Engineer: The target is the DUF6966 domain-containing protein from Enterobacterales.

Target sequence: MISEQKKYLKSIAELLRDNGEYNLVKTLDNLYSRADTDPDQFIDDVKRLFGGMGTLNDIVFSKNGRPLIEENNKLEELRRKLYSACSSYKYIS

Starting minibinder sequence: GVELTEEERRFYRKKSRELFSRWLEEFALQAKKGNKEGALEALERRVELVEKGFLSKEDIREAFRNLREKIRKEKDYSLEAIDEAERILLSQ

Predicted structure:
């Protein structure tokens, strides 16, 4: 069951969009739209967002050189929740 | 640029320390998988983007200490790669 993972992913995409971080939004929207077709693959693809360069782990919201503290704290909370939900996922195949 | 408040500076330092710890863990995994050179280059590039006042040499030493403690009982990590990365980053 992937409803929590989908919810957190959608919330992250909305937060990125609202704060002008568009580079990953298309990727997240695409993952969200395909999630139910292959849930195991969806979880693997989402997990890749937590590793490597240019991923969720690299995003820090700022405006005019100043950190958007509340928005960054919200992103960190959602990222932690998404990671935890993906880590507890029981693979089908 | 813009002068940051004390709260904003504390936030960037906290975030920089969190990011560096994550980058370091990814480096260690990639080096374990045999991609030390590429992973080291990526780590150096990310650290170069962090303003000097937000990630001190003491912060770097602490992150490496924490990494070594975390992997202490695991067999397949390359301690040589980890030692090399620390030397390079602290030489800057």
């Amino acid at each position: 069951m992937i409803s929590e993972q989908k919810k957190y992913l959608k919330s992250i995409a909305e937060l990125l969009r609202d704060n002008g971080e568009y580079n990953l939004v298309k990727t997240l929207d695409n993952l969200y739209s395909r999630a139910d077709t292959d849930p195991d693959q969806f979880i693997d693809d989402v997990k890749r967002l937590f590793g490597g360069m240019g991923t969720l782990n690299d995003i820090v919201f700022s405006k005019n050189g100043r950190p958007l503290i509340e928005e960054n704290n919200k992103l960190e909370e959602l990222r932690r929740k998404l990671y935890s939900a993906c880590s507890s996922y029981k693979y089908i195949s | 640029g813009v002068e940051l408040t004390e709260e904003e500076r504390r936030f960037y330092r906290k975030k920089s320390r969190e990011l560096f710890s994550r980058w370091l863990e990814e480096f260690a995994l990639q080096a374990k998988k045999g991609n030390k050179e590429g992973a080291l280059e990526a780590l150096e590039r990310r650290v170069e983007l962090v303003e000097k006042g937000f990630l001190s040499k003491e912060d770097i030493r602490e992150a490496f200490r924490n990494l070594r403690e975390k992997i202490r009982k695991e067999k397949d990590y390359s301690l040589e790669a980890i030692d090399e990365a620390e030397r390079i980053l602290l030489s800057q």

Analyst: Every structure here is predicted, and every binding outcome is inferred from those models rather than measured.

Engineer: What happens with Tyr12Leu and Ile60Met in the binder?

Analyst: The pair is predicted to be tolerated, with no real change, so the parent sequence stays. In helix 1, leucine rests against the target's Pro67 as tyrosine does, while position 60 in helix 3 makes no lasting contact either way. The binder's Glu26 gains a hydrogen bond to the backbone of target Gly52, without net benefit.

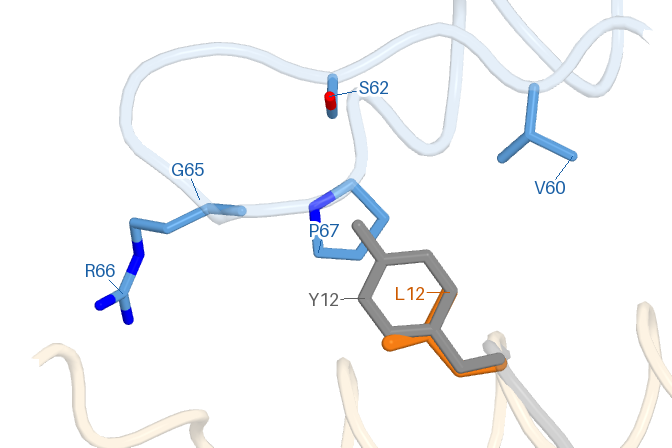
Tyr12Leu, old side chain gray and new orange, with target Val60, Ser62, Gly65, Arg66 and Pro67 in blue. In every panel, a dashed line is a polar contact in that particular model; the text goes by what most predictions agree on, which may be fewer bonds.

Engineer: How about Glu26Gln with Arg46Thr?

Analyst: The calculation favors this design, which becomes the parent sequence. Position 26 in helix 1 goes from grazing target Gly51 to packing against Met53, and binder Tyr12 now meets target Arg66. In helix 2, Thr46 gives up arginine's contacts with target Gly52 and Met53 and its salt bridge to Asp58. Those seem dispensable, though neither mutation can be credited alone.

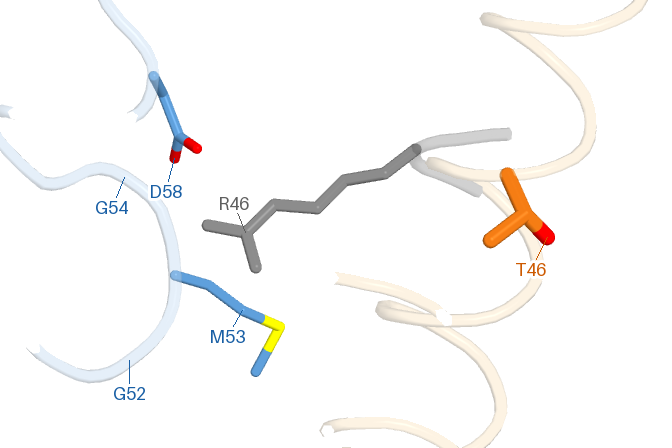
Arg46Thr with target Gly52, Met53, Gly54 and Asp58.

Engineer: And Phe11Ser plus Gln26Trp?

Analyst: They are predicted to be severely damaging. In the parent sequence, Phe11 in helix 1 covers the target's Pro67, Ile69 and Asn72, and Gln26 lies against its Met53. The variant cannot be placed reliably, so its contacts are unknown. Lost aromatic packing or added bulk could be responsible.

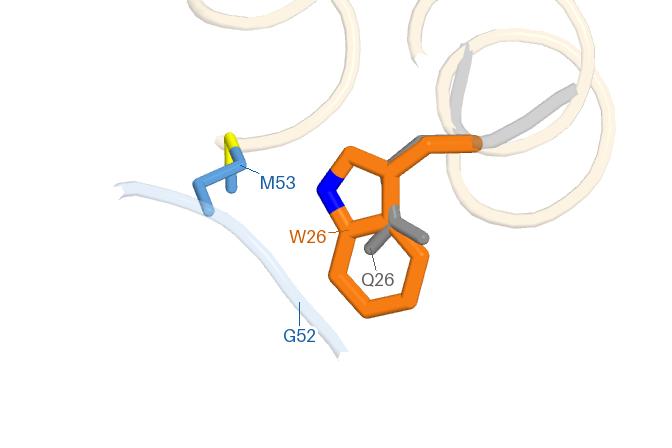
Gln26Trp, overlaid on the parent's pose, with target Gly52 and Met53.

Engineer: What does Glu41Trp do alone?

Analyst: It is predicted to be tolerated but brings no gain, and is not kept. Either side chain only brushes target Met53 from helix 2, so the large ring apparently finds little to bury.

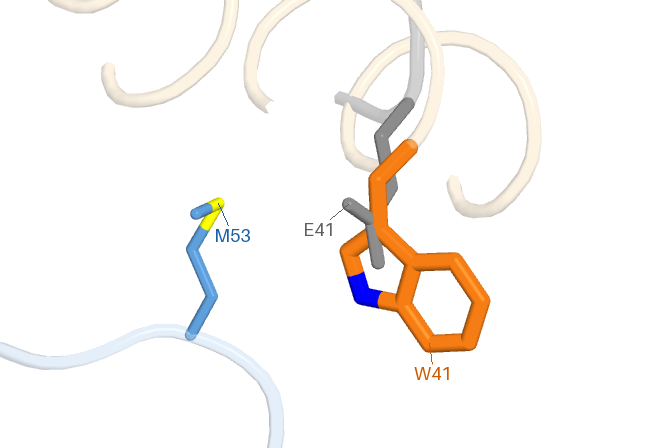
Glu41Trp beside target Met53.

Engineer: What about Glu7Trp and Trp23Asn?

Analyst: The calculation strongly disfavors them. Both alter helix 1, where Glu7 leans on target Ile69 and Trp23 on target Met53. No dependable binding arrangement emerges, and the two effects cannot be separated.

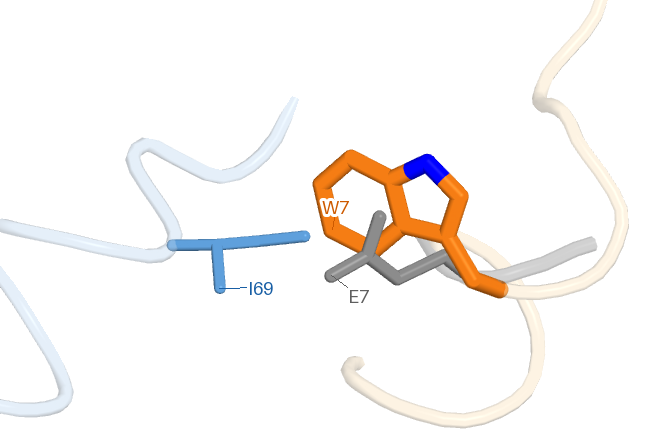
Glu7Trp, overlaid on the parent's pose, with target Ile69.

Engineer: And Glu3Arg with Trp23Asp?

Analyst: This design is disfavored. Loop position 3 keeps its hydrogen bond to target Arg66, which uses the binder's backbone. Asp23 nearly loses touch with target Met53 and puts negative charge near Asp58, a plausible cost. Binder Tyr12 also leaves target Arg66. New contacts from Phe11 to target Val60 and from Lys15 to target Asn57 do not compensate.

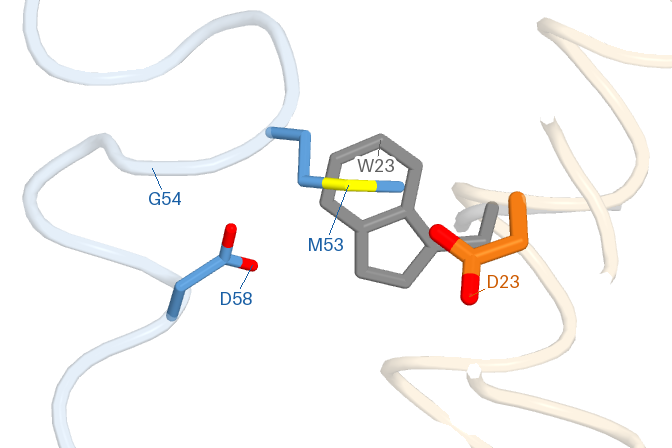
Trp23Asp with target Met53, Gly54 and Asp58.

Engineer: How do Leu4Ala and Glu7Asp fare?

Analyst: They are predicted to be highly damaging, leaving the binder's placement uncertain. Both shorten side chains that lie against the target, loop residue Leu4 on Arg66 and Glu7 on Ile69. Since the charge is unchanged, lost reach may be the problem.

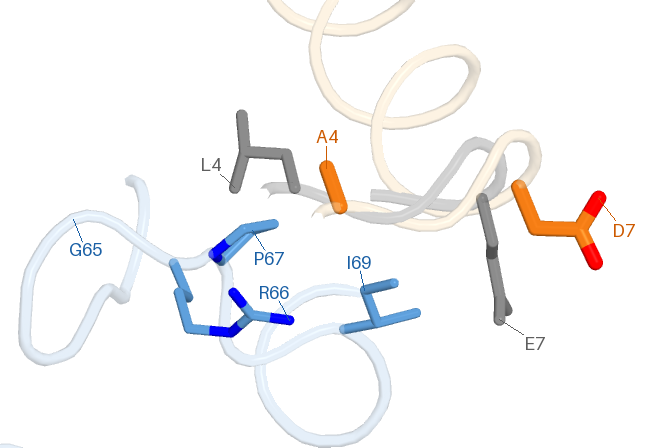
Leu4Ala and Glu7Asp, overlaid on the parent's pose, with target Gly65, Arg66, Pro67 and Ile69.

Engineer: What follows from Glu8Gln and Arg22Met?

Analyst: The pair is heavily disfavored, with no trustworthy model of the complex. In helix 1, Glu8 forms a salt bridge with target Arg66 and touches Pro67, while Arg22 rests on target Asn57. Neutral glutamine cannot make that bridge, although Met22 may share the blame.

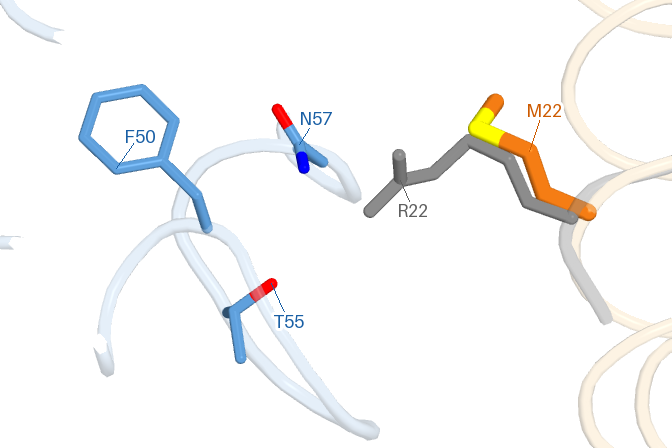
Arg22Met, overlaid on the parent's pose, with target Phe50, Thr55 and Asn57.

Engineer: And Glu3Val with Phe11Ser?

Analyst: The calculation strongly disfavors this design and cannot position it reliably. Valine could still offer the backbone hydrogen bond to target Arg66, whereas serine is too small to replace a ring spanning target Pro67, Ile69 and Asn72. Suspicion falls on Phe11Ser, though it is not isolated.

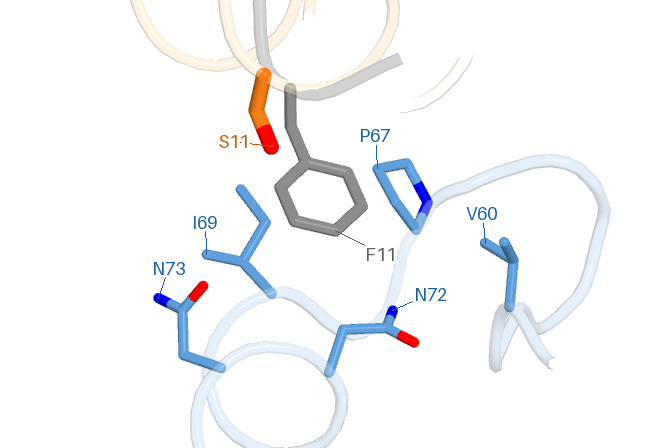
Phe11Ser, overlaid on the parent's pose, with target Val60, Pro67, Ile69, Asn72 and Asn73.

Engineer: What about Leu4Ile by itself?

Analyst: It is predicted to be very damaging. Leucine sits against target Arg66, but with isoleucine the whole binding arrangement becomes doubtful. Branching nearer the backbone may disturb the loop, though the contacts do not explain so large an effect.

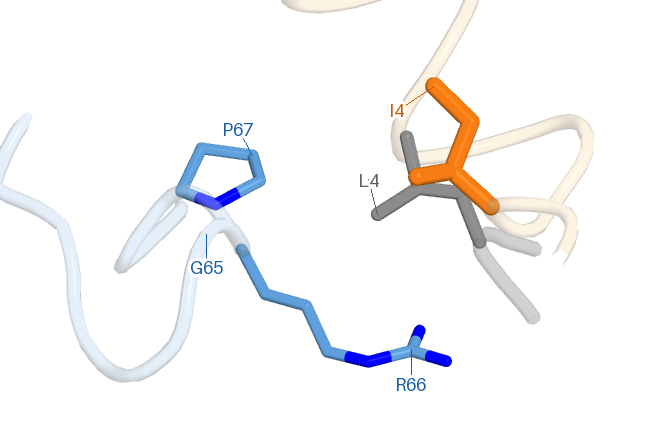
Leu4Ile with target Gly65, Arg66 and Pro67.

Engineer: How does Glu3Lys do with Phe11Asn?

Analyst: This pair is sharply disfavored, and no reliable contacts can be read. Small, polar asparagine probably cannot replace phenylalanine on target Pro67 and Ile69. Lysine also brings positive charge near target Arg66, so either mutation may contribute.

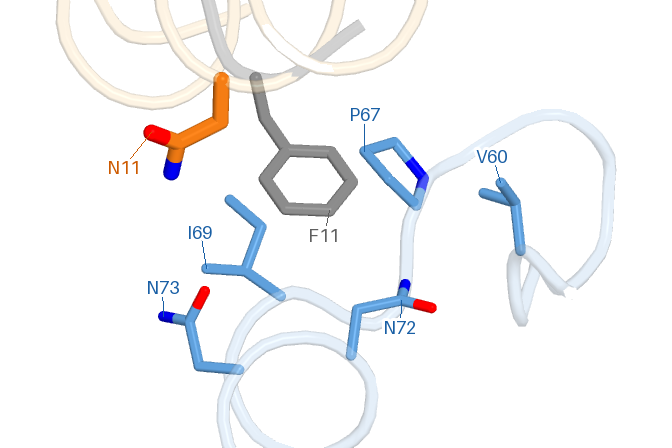
Phe11Asn, overlaid on the parent's pose, with target Val60, Pro67, Ile69, Asn72 and Asn73.

Engineer: What is the effect of Glu18Arg?

Analyst: The mutation is predicted to be damaging. This helix 1 position trades an unfavorable charge pairing with target Glu76 for a salt bridge, but now sits near the positive target Arg79. Binder Tyr12 also loses target Arg66. Reversing the charge seems to exchange one repulsion for another.

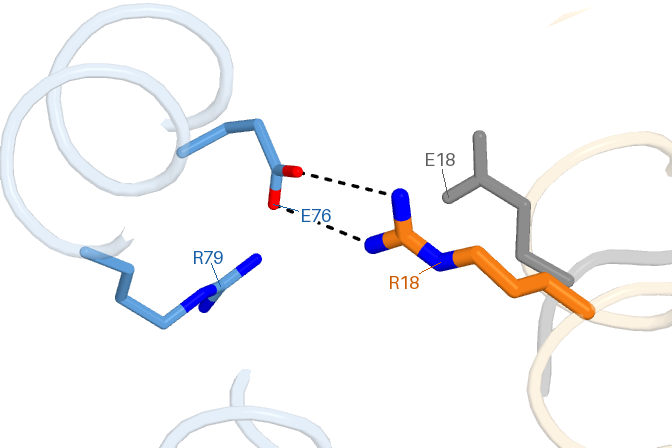
Glu18Arg with target Glu76 and Arg79.

Engineer: And Leu19Ile with Arg45Lys?

Analyst: Together they are predicted to be advantageous, and both enter the parent sequence. In helix 1, Leu19 only skims target Asn57, Asp58 and Val60, whereas Ile19 settles against Asp58. Binder Tyr12 gains packing with target Val60 and a hydrogen bond to Ser62, and binder Trp23 hydrogen-bonds to target Asp58. Position 45 in helix 2 has no stable contact before or after, so a better fit from isoleucine is the likelier, unproven, cause.

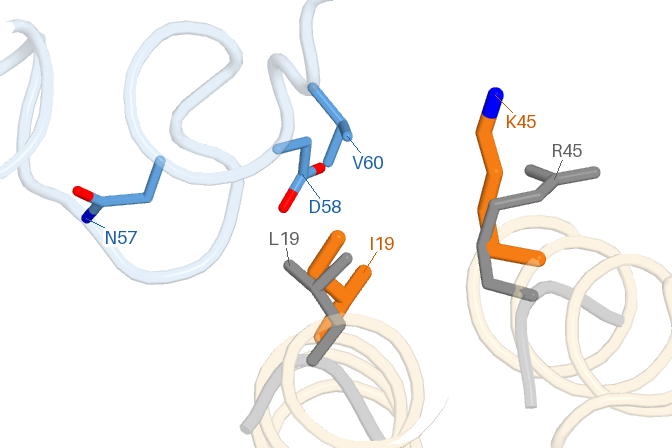
Leu19Ile and Arg45Lys with target Asn57, Asp58 and Val60.

Engineer: What do Leu4Arg and Ile19Phe give?

Analyst: A strongly disfavored design with no credible placement. Arginine would put like charge against target Arg66, where leucine packs, and phenylalanine may crowd the spot isoleucine fills beside target Asp58. Either could matter.

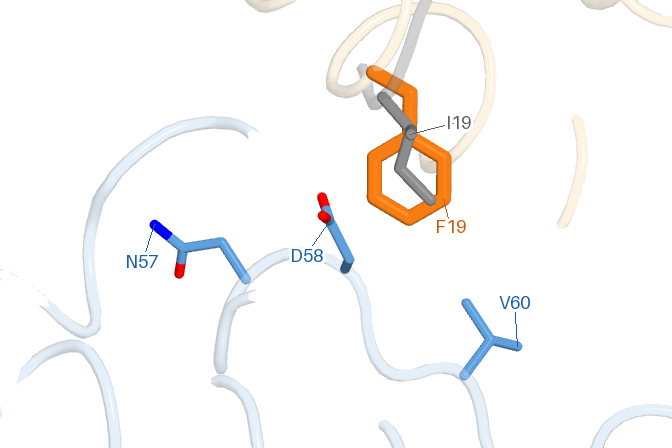
Ile19Phe with target Asn57, Asp58 and Val60.

Engineer: How about Glu8Leu and Tyr12Val?

Analyst: They are predicted to be severely damaging, and the complex is left unresolved. Leucine cannot keep the salt bridge to target Arg66. Valine lacks the ring and hydroxyl of Tyr12, which by now packs against target Val60, Arg66 and Pro67 and hydrogen-bonds to Ser62 and the Gly65 backbone. Both losses plausibly loosen the hold on this target loop.

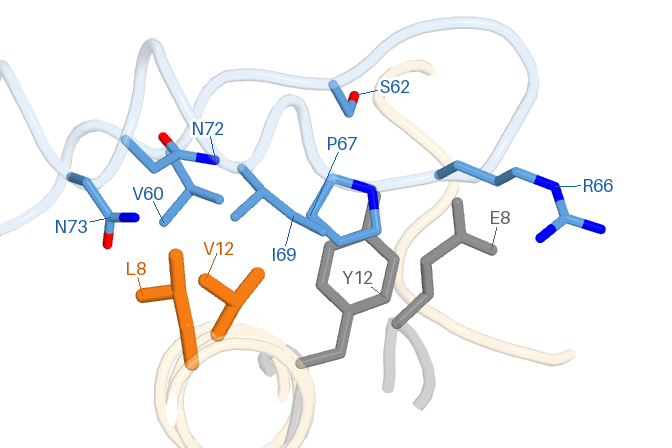
Tyr12Val and Glu8Leu with target residues including Val60, Ser62, Arg66 and Pro67.

Engineer: And Trp23Arg alone?

Analyst: The calculation disfavors it. Arginine still meets target Met53 and replaces the hydrogen bond to Asp58 with a salt bridge, while binder Lys45 reaches Met53. However, packing against Asp58 disappears, as does the bond from binder Tyr12 to target Ser62. Tryptophan's broad ring seems worth more here than a complementary charge.

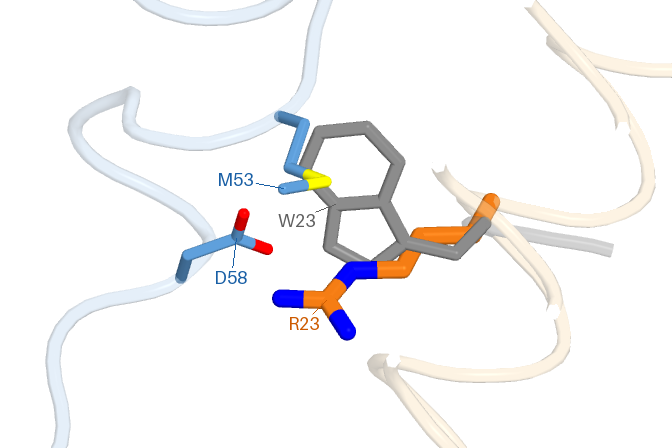
Trp23Arg with target Met53 and Asp58.

Engineer: What happens with Tyr12Phe and Lys15Trp?

Analyst: This design is heavily disfavored. Phe12 lies against target Gly65, Arg66 and Pro67 but loses tyrosine's hydrogen bonds. In helix 1, Trp15 retains lysine's contact with target Val60 but not its salt bridge to Glu76. The bond from binder Trp23 to target Asp58 also goes. Packing alone apparently cannot replace these polar links.

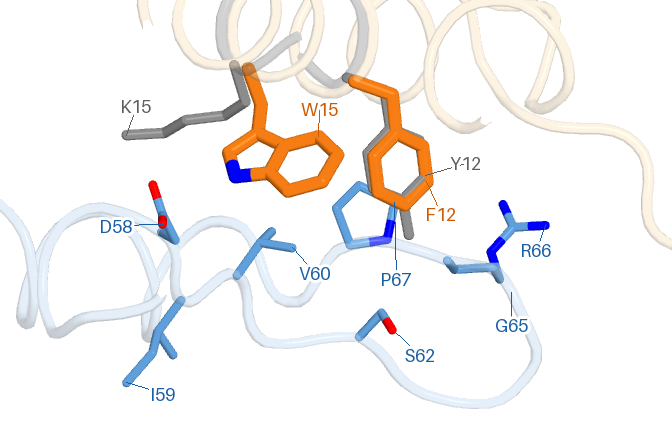
Tyr12Phe and Lys15Trp with target residues including Asp58, Val60, Ser62, Gly65, Arg66 and Pro67.

Engineer: And Ser16Tyr?

Analyst: It is predicted to be advantageous and joins the parent sequence. Serine makes no lasting contact from this helix 1 position, while tyrosine reaches target Val60. Covering that nonpolar side chain with a ring probably explains the gain.

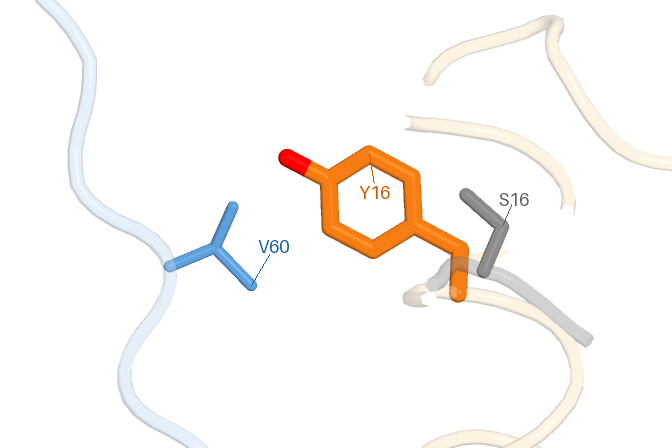
Ser16Tyr beside target Val60.

Engineer: Which design comes out best overall?

Analyst: The one carrying Ser16Tyr, Leu19Ile, Glu26Gln, Arg45Lys and Arg46Thr, which the calculation strongly favors over the start.

Final sequence: GVELTEEERRFYRKKYREIFSRWLEQFALQAKKGNKEGALEALEKTVELVEKGFLSKEDIREAFRNLREKIRKEKDYSLEAIDEAERILLSQ

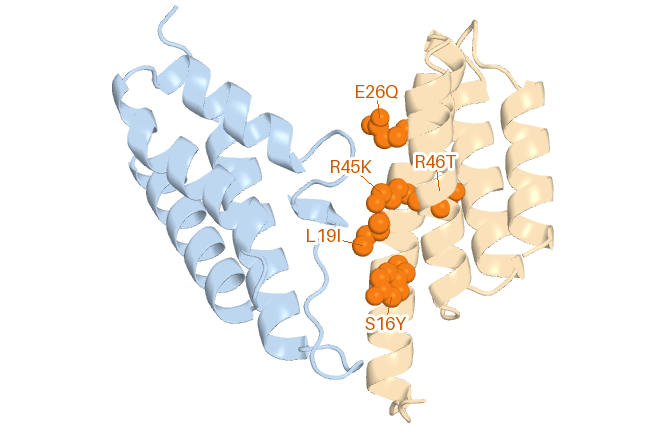
The final complex, target pale blue and binder pale orange, with side chains that differ from the start as orange spheres.

Engineer: What does this target want from a binder?

Analyst: The predictions favor an interface carried by helix 1 and the loop before it. Around the target's Arg66 and Pro67, they favor leucine at binder position 4, an acid at 8, an aromatic ring at 11 and a hydrogen-bonding tyrosine at 12, although leucine is tolerated there in the starting design. Glu7 against target Ile69 and Lys15 pairing with target Glu76 also seem worth keeping. Much of this evidence comes from paired mutations.

Farther along, they favor tyrosine at 16 over target Val60, isoleucine at 19 against target Asp58, tryptophan at 23 spanning target Met53 and Asp58, and neutral glutamine at 26 beside Met53. They disfavor small polar residues at 11 or 23, and even isoleucine at 4. A new salt bridge is not enough by itself: arginine at 18 or 23 makes one, yet predicted binding worsens.